Editing an antibody against the flagellar secretion chaperone FliS

This site on FliS poses a mixed chemical problem: its helices present hydrophobic side chains right beside acidic and basic ones. A binder has to cover the greasy surface without stranding a charge or a hydrogen-bonding group.

Target sequence: MYGTRYQVYQQTDILTADPKRLVMICYEEAIRNLNIAKAKYLSKEYEAKGKALQKSLNIISELRETLDFERGGEIAKHLDRLYGFMTRHIIEADQRRNVTGFSQAAAMIEELKSAWEQAFYAQPDNSHEYLSQKREGSYPLSL

Starting antibody Fv: VH: EVQLQQSGPELVKPGASVKISCKASGYNVGLYFMNWMKQSPEKSLEWIGEIFFIIGMTTDNQKFKAKATLTVDKSSSTAYMQLKSLTSEDSAVYYCARESFAYWGQGTSVTVSS VL: DIVLTQSPASLAVSLGQRATISCRASESLRKSGYYPLQWYQQKPGQPPKVLIYASSKLYSGVPARFSGSGSGTDFSLNIHPVEEDDIAMYFCQQDANPPYTFGGGTKLEIK

Backbone model:
Amino acid sequence: MYGTRYQVYQQTDILTADPKRLVMICYEEAIRNLNIAKAKYLSKEYEAKGKALQKSLNIISELRETLDFERGGEIAKHLDRLYGFMTRHIIEADQRRNVTGFSQAAAMIEELKSAWEQAFYAQPDNSHEYLSQKREGSYPLSL
Amino acid sequence: EVQLQQSGPELVKPGASVKISCKASGYNVGLYFMNWMKQSPEKSLEWIGEIFFIIGMTTDNQKFKAKATLTVDKSSSTAYMQLKSLTSEDSAVYYCARESFAYWGQGTSVTVSS
Amino acid sequence: DIVLTQSPASLAVSLGQRATISCRASESLRKSGYYPLQWYQQKPGQPPKVLIYASSKLYSGVPARFSGSGSGTDFSLNIHPVEEDDIAMYFCQQDANPPYTFGGGTKLEIK
């Protein structure tokens, strides 16, 4: 079992976190598990690799299922396409035994995380926009 | 304003290669896919592939995988498509379009003359 | 590959009347609570312009006389009332799964 700083955040942080922080935690956890999967593949621990990949895929799937297409419109469609692309490339990378694909997917999530961080940081009233409610994944990226 | 500016028309001989450019402006290219389409006379549009700009990762239509290579130059916000081993069947108008397909380039005509 | 079959191939409609264009997919297009099917208008010498996305959502700046509907495998574009500016080719397109595909097109003319 892999201990991480995210297990420290489980019950208390999730129950008290605003929607923006929940998305950030999901991105961080997905990236972490992709990096674990790469490390476990290189050390030939294939069961642990598969477990880590499944955690990342589950996180992406949950982010995708929470998209609000009514409020989010084109942004929600864009995020859905990004999440679908990530899912397909992770699965293809695993099937082809291409660990570079795990790192590439992690890099895509890092870019999304960076865009969210800039939005949180750069706009003080950001909190009463699309994310004032519980709707993660509907957060507008720069247009 | 979002704009996609493609390179000009190409008249080429069979067997040659051509590289079409698509320069993006008016938005942050890093989080968007650039798509490429072919439109032959009397045929519908065909999707060639997509490239995720900041990472350079692609999804290719298998039909075009041996024909077309997609690349990007991040510093100039320009996407490229190289077509190789050209035949008369490759004569068409080629479009780039930003993902969500609301923004299209003006098209690049490629004519392969025998 | 998902095949999109448009009908009719050409359509002549009187000004002010309704034009209906059909698009049938070879398999269901439902993804994440929406249908990733778009409609485009293309005039000669121009790139396609998006009219409808997600099967029924009107793209910003497109006149309300354009509407999209449908679900599963069957989709329609409606134009009512038809105006002279609507003379064009119309295409449906799906982006549910790669390879993304287009319908064969429908030419709209005014009687």

Every structure and binding effect here is a computational prediction, not a measurement. HC and LC mark the antibody's heavy and light chains, each numbered sequentially. Each candidate is compared with the incumbent, the best design so far, and an edit is carried forward only if it wins.

1. Problem: HC F33, in CDR-H1, rests against FliS L82 and F85. Is the predicted effect of F33->K on affinity enhancing, neutral or detrimental? Solution: Severely detrimental. No reliable binding arrangement emerges. Lysine probably fails by bringing a positive charge to a hydrophobic patch beside FliS R81.

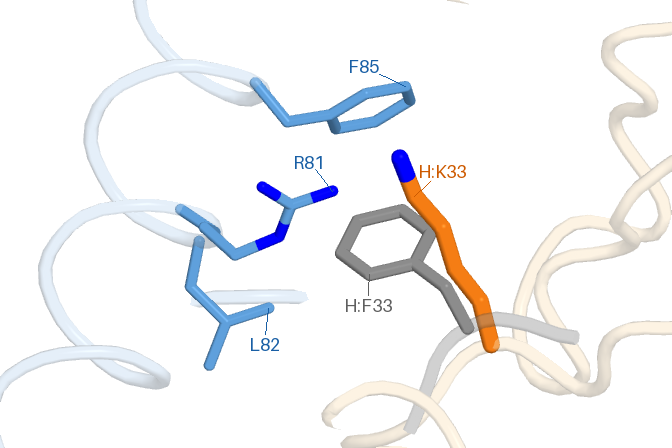
HC F33->K near FliS R81, L82 and F85, with the old side chain gray, the new one orange and target residues blue. Only one of the repeated predictions is pictured each time, with dashes for its possible hydrogen bonds; the description keeps to bonds found in a majority of the models.

2. Problem: HC T58, in CDR-H2, makes a backbone hydrogen bond to FliS H89. How does T58->I compare with the incumbent? Solution: It probably matches it. Isoleucine has no lasting contact with FliS, while HC N28 gains a hydrogen bond to FliS E111. The H89 bond may be dispensable, or offset by such shifts.

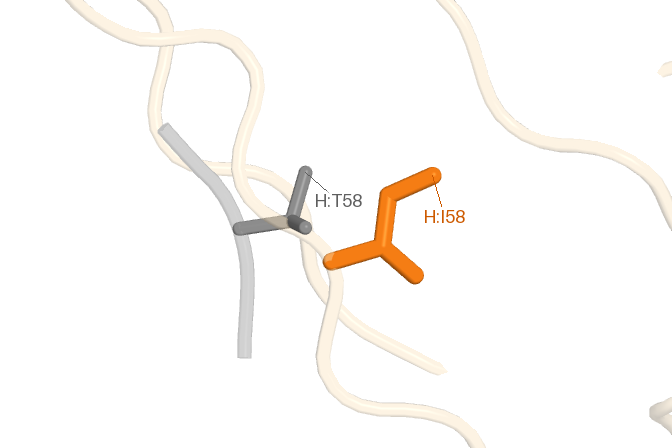
HC T58->I, with no target residue near enough to draw.

3. Problem: Is predicted binding better after HC F33->L, which replaces the ring lying against FliS L82 and F85? Solution: Not better; about unchanged. Leucine reaches both residues, suggesting that this patch needs hydrophobic cover but not necessarily a ring.

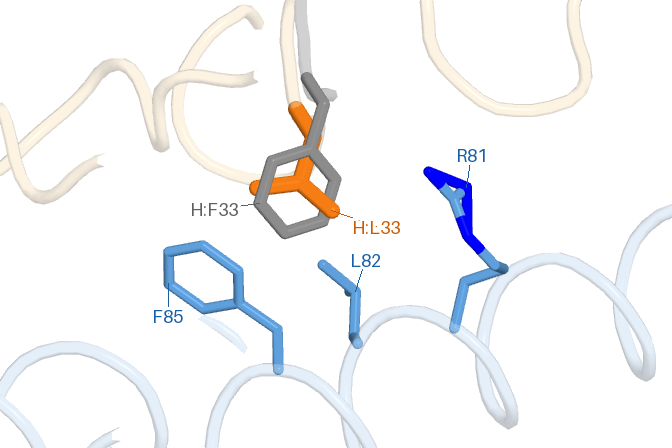
HC F33->L beside FliS R81, L82 and F85.

4. Problem: HC F33->Y adds a hydroxyl to that same ring, next to FliS L82 and F85. Would modelled binding be worse or better? Solution: Far worse. The complex has no trustworthy predicted arrangement. The hydroxyl may be buried without a partner, or may collide with its neighbors.

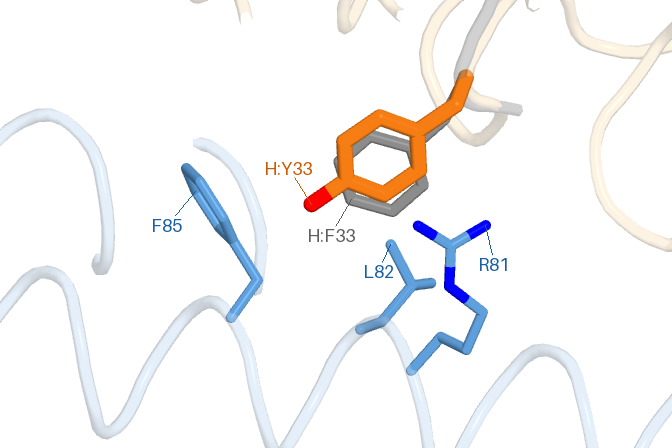
HC F33->Y beside FliS R81, L82 and F85.

5. Problem: LC S32, in CDR-L1, only grazes FliS F69. How would you classify the computed effect of S32->R on affinity? Solution: Neutral. Arginine forms a salt bridge with FliS D80 but also lies against the positively charged FliS R64. Attraction and repulsion plausibly cancel.

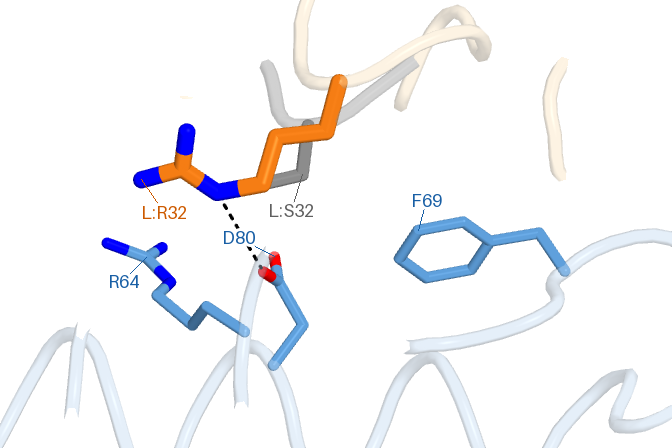
LC S32->R among FliS R64, F69 and D80.

6. Problem: HC M57, in CDR-H2, touches FliS F85, H89, Q104 and M108. How does M57->G fare against the incumbent? Solution: It probably outperforms it, and becomes the new incumbent. Glycine holds no contact, but HC F52 and I55 now reach FliS F85, and I55 also reaches H89. Removing methionine may let the loop settle closer to the helices.

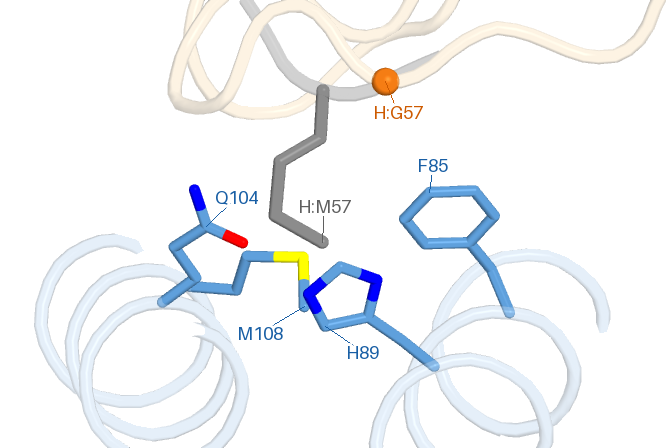
HC M57->G with FliS F85, H89, Q104 and M108.

7. Problem: HC N28, in CDR-H1, now hydrogen-bonds to FliS E111. Is binding predicted to improve after N28->R? Solution: No, it stays about level. Arginine makes a salt bridge with FliS E111, hydrogen-bonds to S114 and Q118, and touches A115 and L143. The cost of desolvating and immobilizing a long, charged side chain may consume the gain.

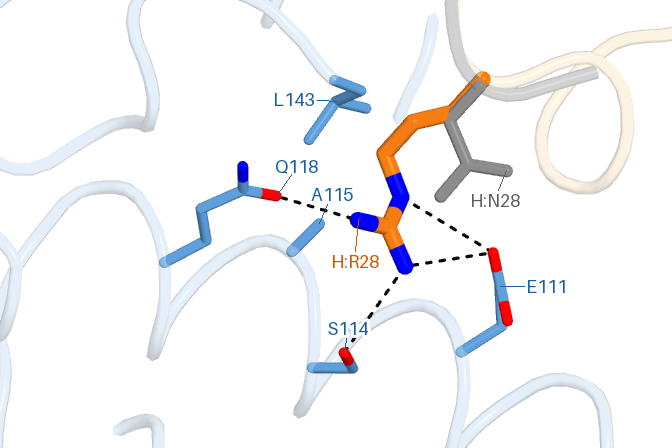
HC N28->R with FliS E111, S114, A115, Q118 and L143.

8. Problem: HC I55, in CDR-H2, nestles against FliS F85, H89, Q104 and M108. Would I55->L make predicted binding worse or better? Solution: Worse. Leucine retains only FliS Q104 and M108. These side chains are isomers, so the difference probably lies in shape: isoleucine branches closer to the backbone.

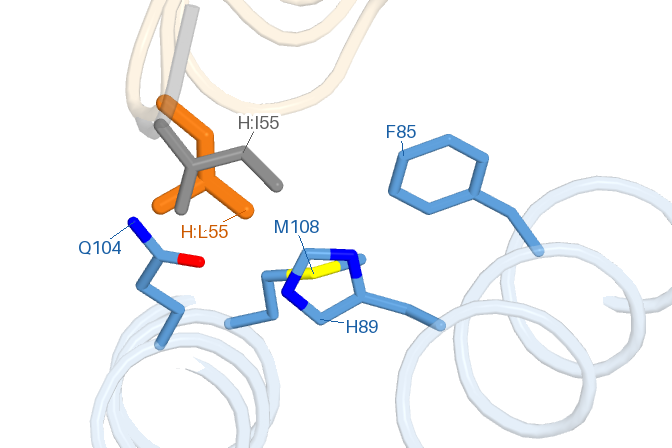
HC I55->L with FliS F85, H89, Q104 and M108.

9. Problem: LC Y34, in CDR-L1, leans on FliS F69 and K77 and hydrogen-bonds to D80. Does Y34->A enhance predicted affinity, harm it or leave it alone? Solution: It harms it. Alanine keeps only the FliS F69 contact. Both ring and hydroxyl may matter, since this edit removes them together.

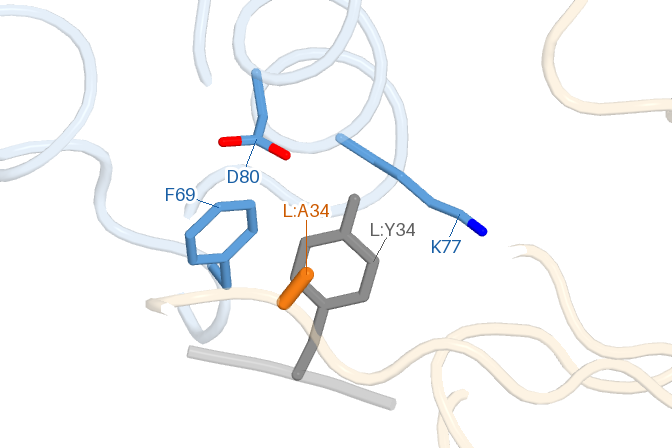
LC Y34->A with FliS F69, K77 and D80.

10. Problem: LC P98, in CDR-L3, has no persistent contact with FliS in the incumbent. How does P98->F compare? Solution: It probably outperforms the incumbent, and takes its place. Phenylalanine only brushes FliS R81 and R88. A ring can pair well with arginine, and losing proline may relax the loop, but such faint contacts leave the gain unexplained.

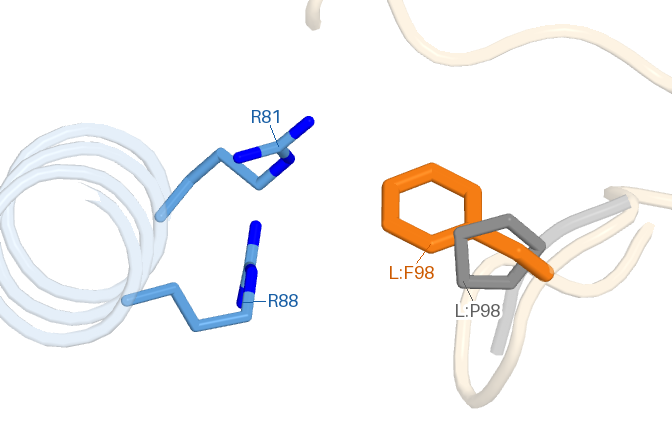
LC P98->F near FliS R81 and R88.

11. Problem: HC F33 now lies against FliS R81 and F85. Is modelled binding better after F33->W? Solution: Not better; much the same. Tryptophan touches both and adds FliS L82. There seems to be room for a larger ring, so bulk alone is unlikely to explain the tyrosine result.

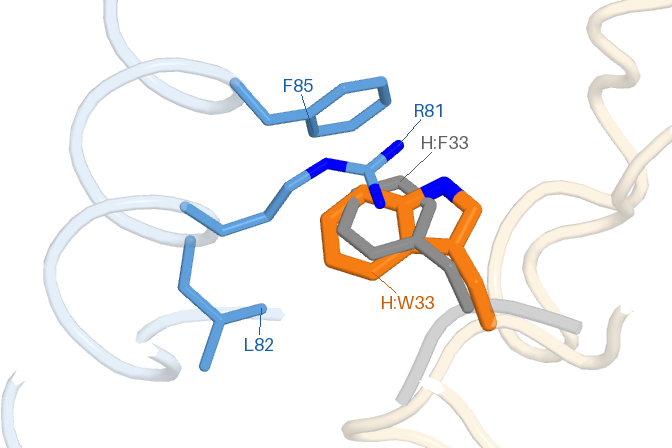
HC F33->W beside FliS R81, L82 and F85.

12. Problem: LC Y53, a framework residue, covers FliS G73 and E74. Would Y53->L be expected to weaken or strengthen binding? Solution: Weaken it. Leucine merely skims FliS E74, and LC Y59 also loses its contact there. A flat ring probably suits the exposed backbone around glycine better than a shorter, branched side chain.

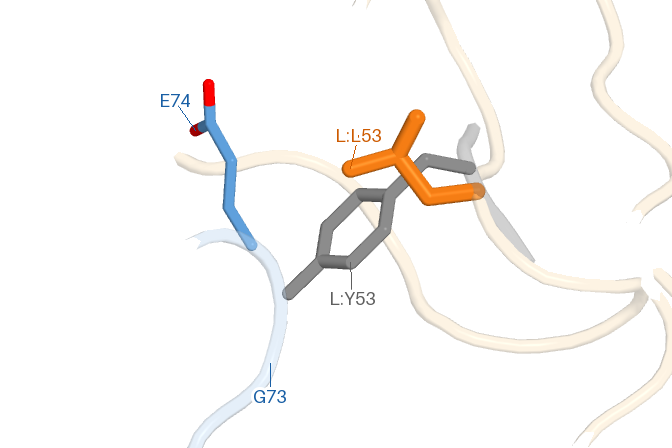
LC Y53->L near FliS G73 and E74.

13. Problem: LC Y100, in CDR-L3, hydrogen-bonds to FliS R81. Is the predicted effect of Y100->T on affinity enhancing, neutral or detrimental? Solution: Detrimental. Threonine makes no stable contact, although LC F98 now rests on FliS R81. Threonine also has a hydroxyl, but is apparently too short to deliver it.

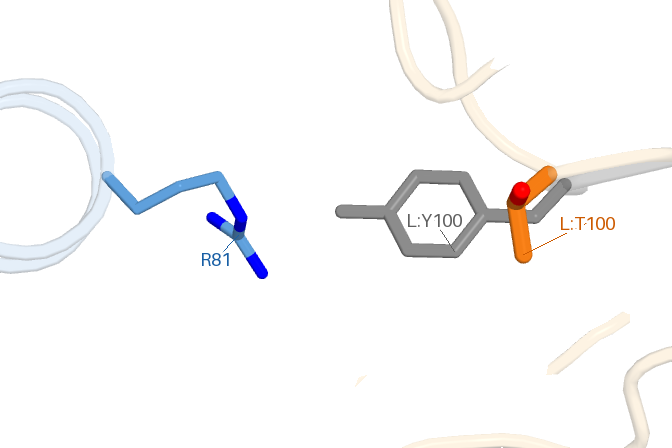
LC Y100->T near FliS R81.

14. Problem: HC F33->T puts a small, polar residue where the ring meets FliS R81 and F85. How does this candidate compare with the incumbent? Solution: It is predicted to fall far short. Threonine loses sustained contact with FliS. Taken together, the edits here suggest a need for a sizeable nonpolar side chain without a charge or hydroxyl.

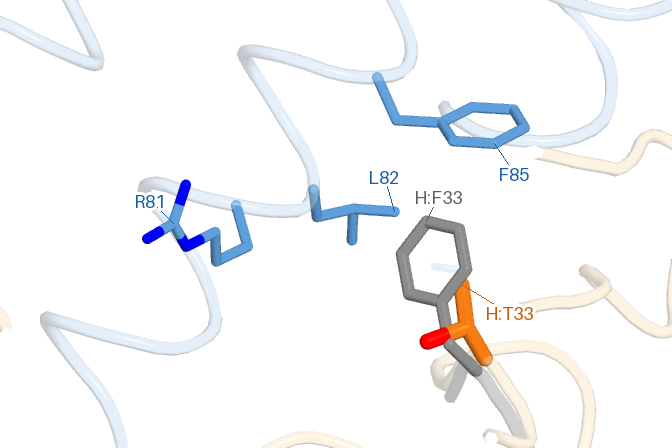
HC F33->T beside FliS R81, L82 and F85.

15. Problem: HC F52, in CDR-H2, sits against FliS L82, F85 and M108. Is predicted binding better after F52->L? Solution: Better, yes, and this candidate becomes the incumbent. Leucine keeps those contacts, while HC F33 regains FliS L82, HC I54 reaches FliS M108 and LC F98 settles against FliS R88. The smaller side chain may let its neighbors close in.

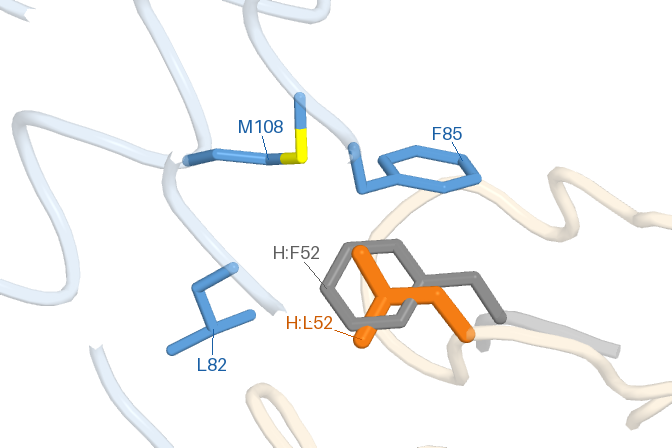
HC F52->L with FliS L82, F85 and M108.

16. Problem: With HC L52 in place, HC I55 still contacts FliS F85, H89, Q104 and M108. Would I55->L now make computed binding worse or better? Solution: Worse again. This time leucine keeps the same partners, though HC L52 loses FliS L82. Lost contacts at position 55 therefore cannot explain both results; isoleucine's shape may better suit the loop and its neighbors.

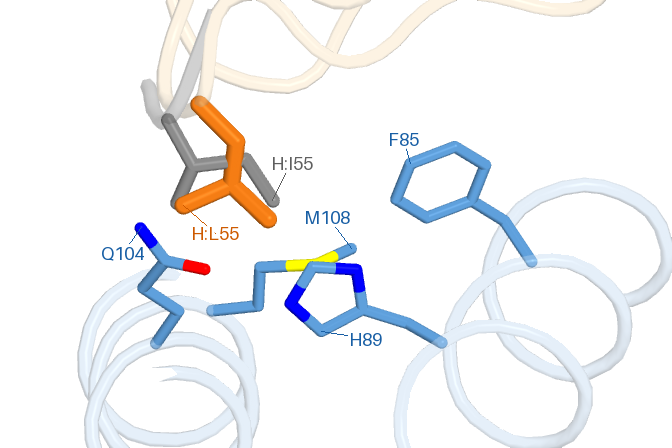
HC I55->L in the HC L52 background, with FliS F85, H89, Q104 and M108.

17. Problem: LC S32 still makes only glancing contact with FliS F69. How would you classify the predicted effect of S32->Y on affinity? Solution: Neutral. Tyrosine just brushes FliS E65 and F69. This position seems too peripheral for extra bulk to help.

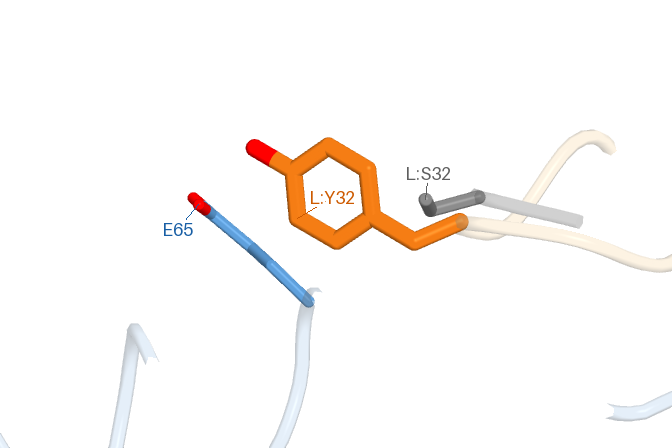
LC S32->Y near FliS E65.

The best design carries HC M57->G, LC P98->F and HC F52->L. It is predicted to bind far better than the starting antibody, and its interface is modelled with confidence.

Final sequence: VH: EVQLQQSGPELVKPGASVKISCKASGYNVGLYFMNWMKQSPEKSLEWIGEILFIIGGTTDNQKFKAKATLTVDKSSSTAYMQLKSLTSEDSAVYYCARESFAYWGQGTSVTVSS VL: DIVLTQSPASLAVSLGQRATISCRASESLRKSGYYPLQWYQQKPGQPPKVLIYASSKLYSGVPARFSGSGSGTDFSLNIHPVEEDDIAMYFCQQDANFPYTFGGGTKLEIK

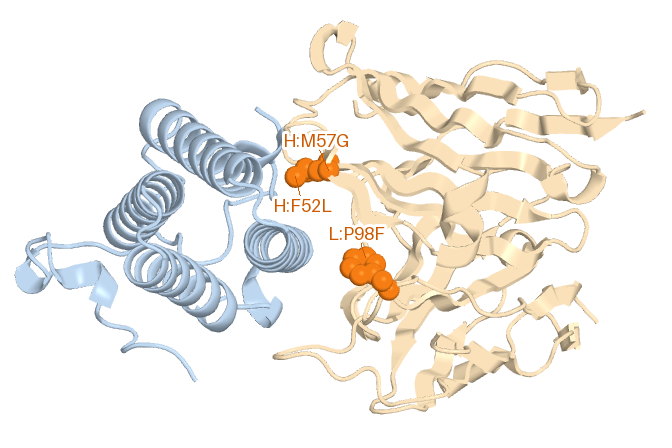
The whole final complex, with FliS pale blue, the antibody pale orange and the side chains that differ from the start as orange spheres.

What does FliS want from a binder? The predictions favor closely fitted hydrophobic cover over FliS L82, F85 and M108. That means phenylalanine, leucine or tryptophan at HC 33, leucine over phenylalanine at HC 52, isoleucine over leucine at HC 55, and glycine over methionine at HC 57.

Around this core, they favor aromatic residues: LC Y34 at FliS F69, K77 and D80, LC Y53 over FliS G73 and E74, and LC F98 by FliS R88. Tyrosine is also preferred to threonine at LC 100, although its bond to FliS R81 is not evident in the final model. Salt bridges pair HC E50 with FliS R81, LC D95 with FliS K77, LC K57 with FliS E70 and LC K31 with FliS D80, but no edit tests them.

Above all, the predictions argue against a charge or hydroxyl at HC 33, and then against shrinking those LC tyrosines. The larger side chains tried at HC 28 and LC 32 bring no predicted gain, so fit in the core appears to matter more than extra contacts at the rim.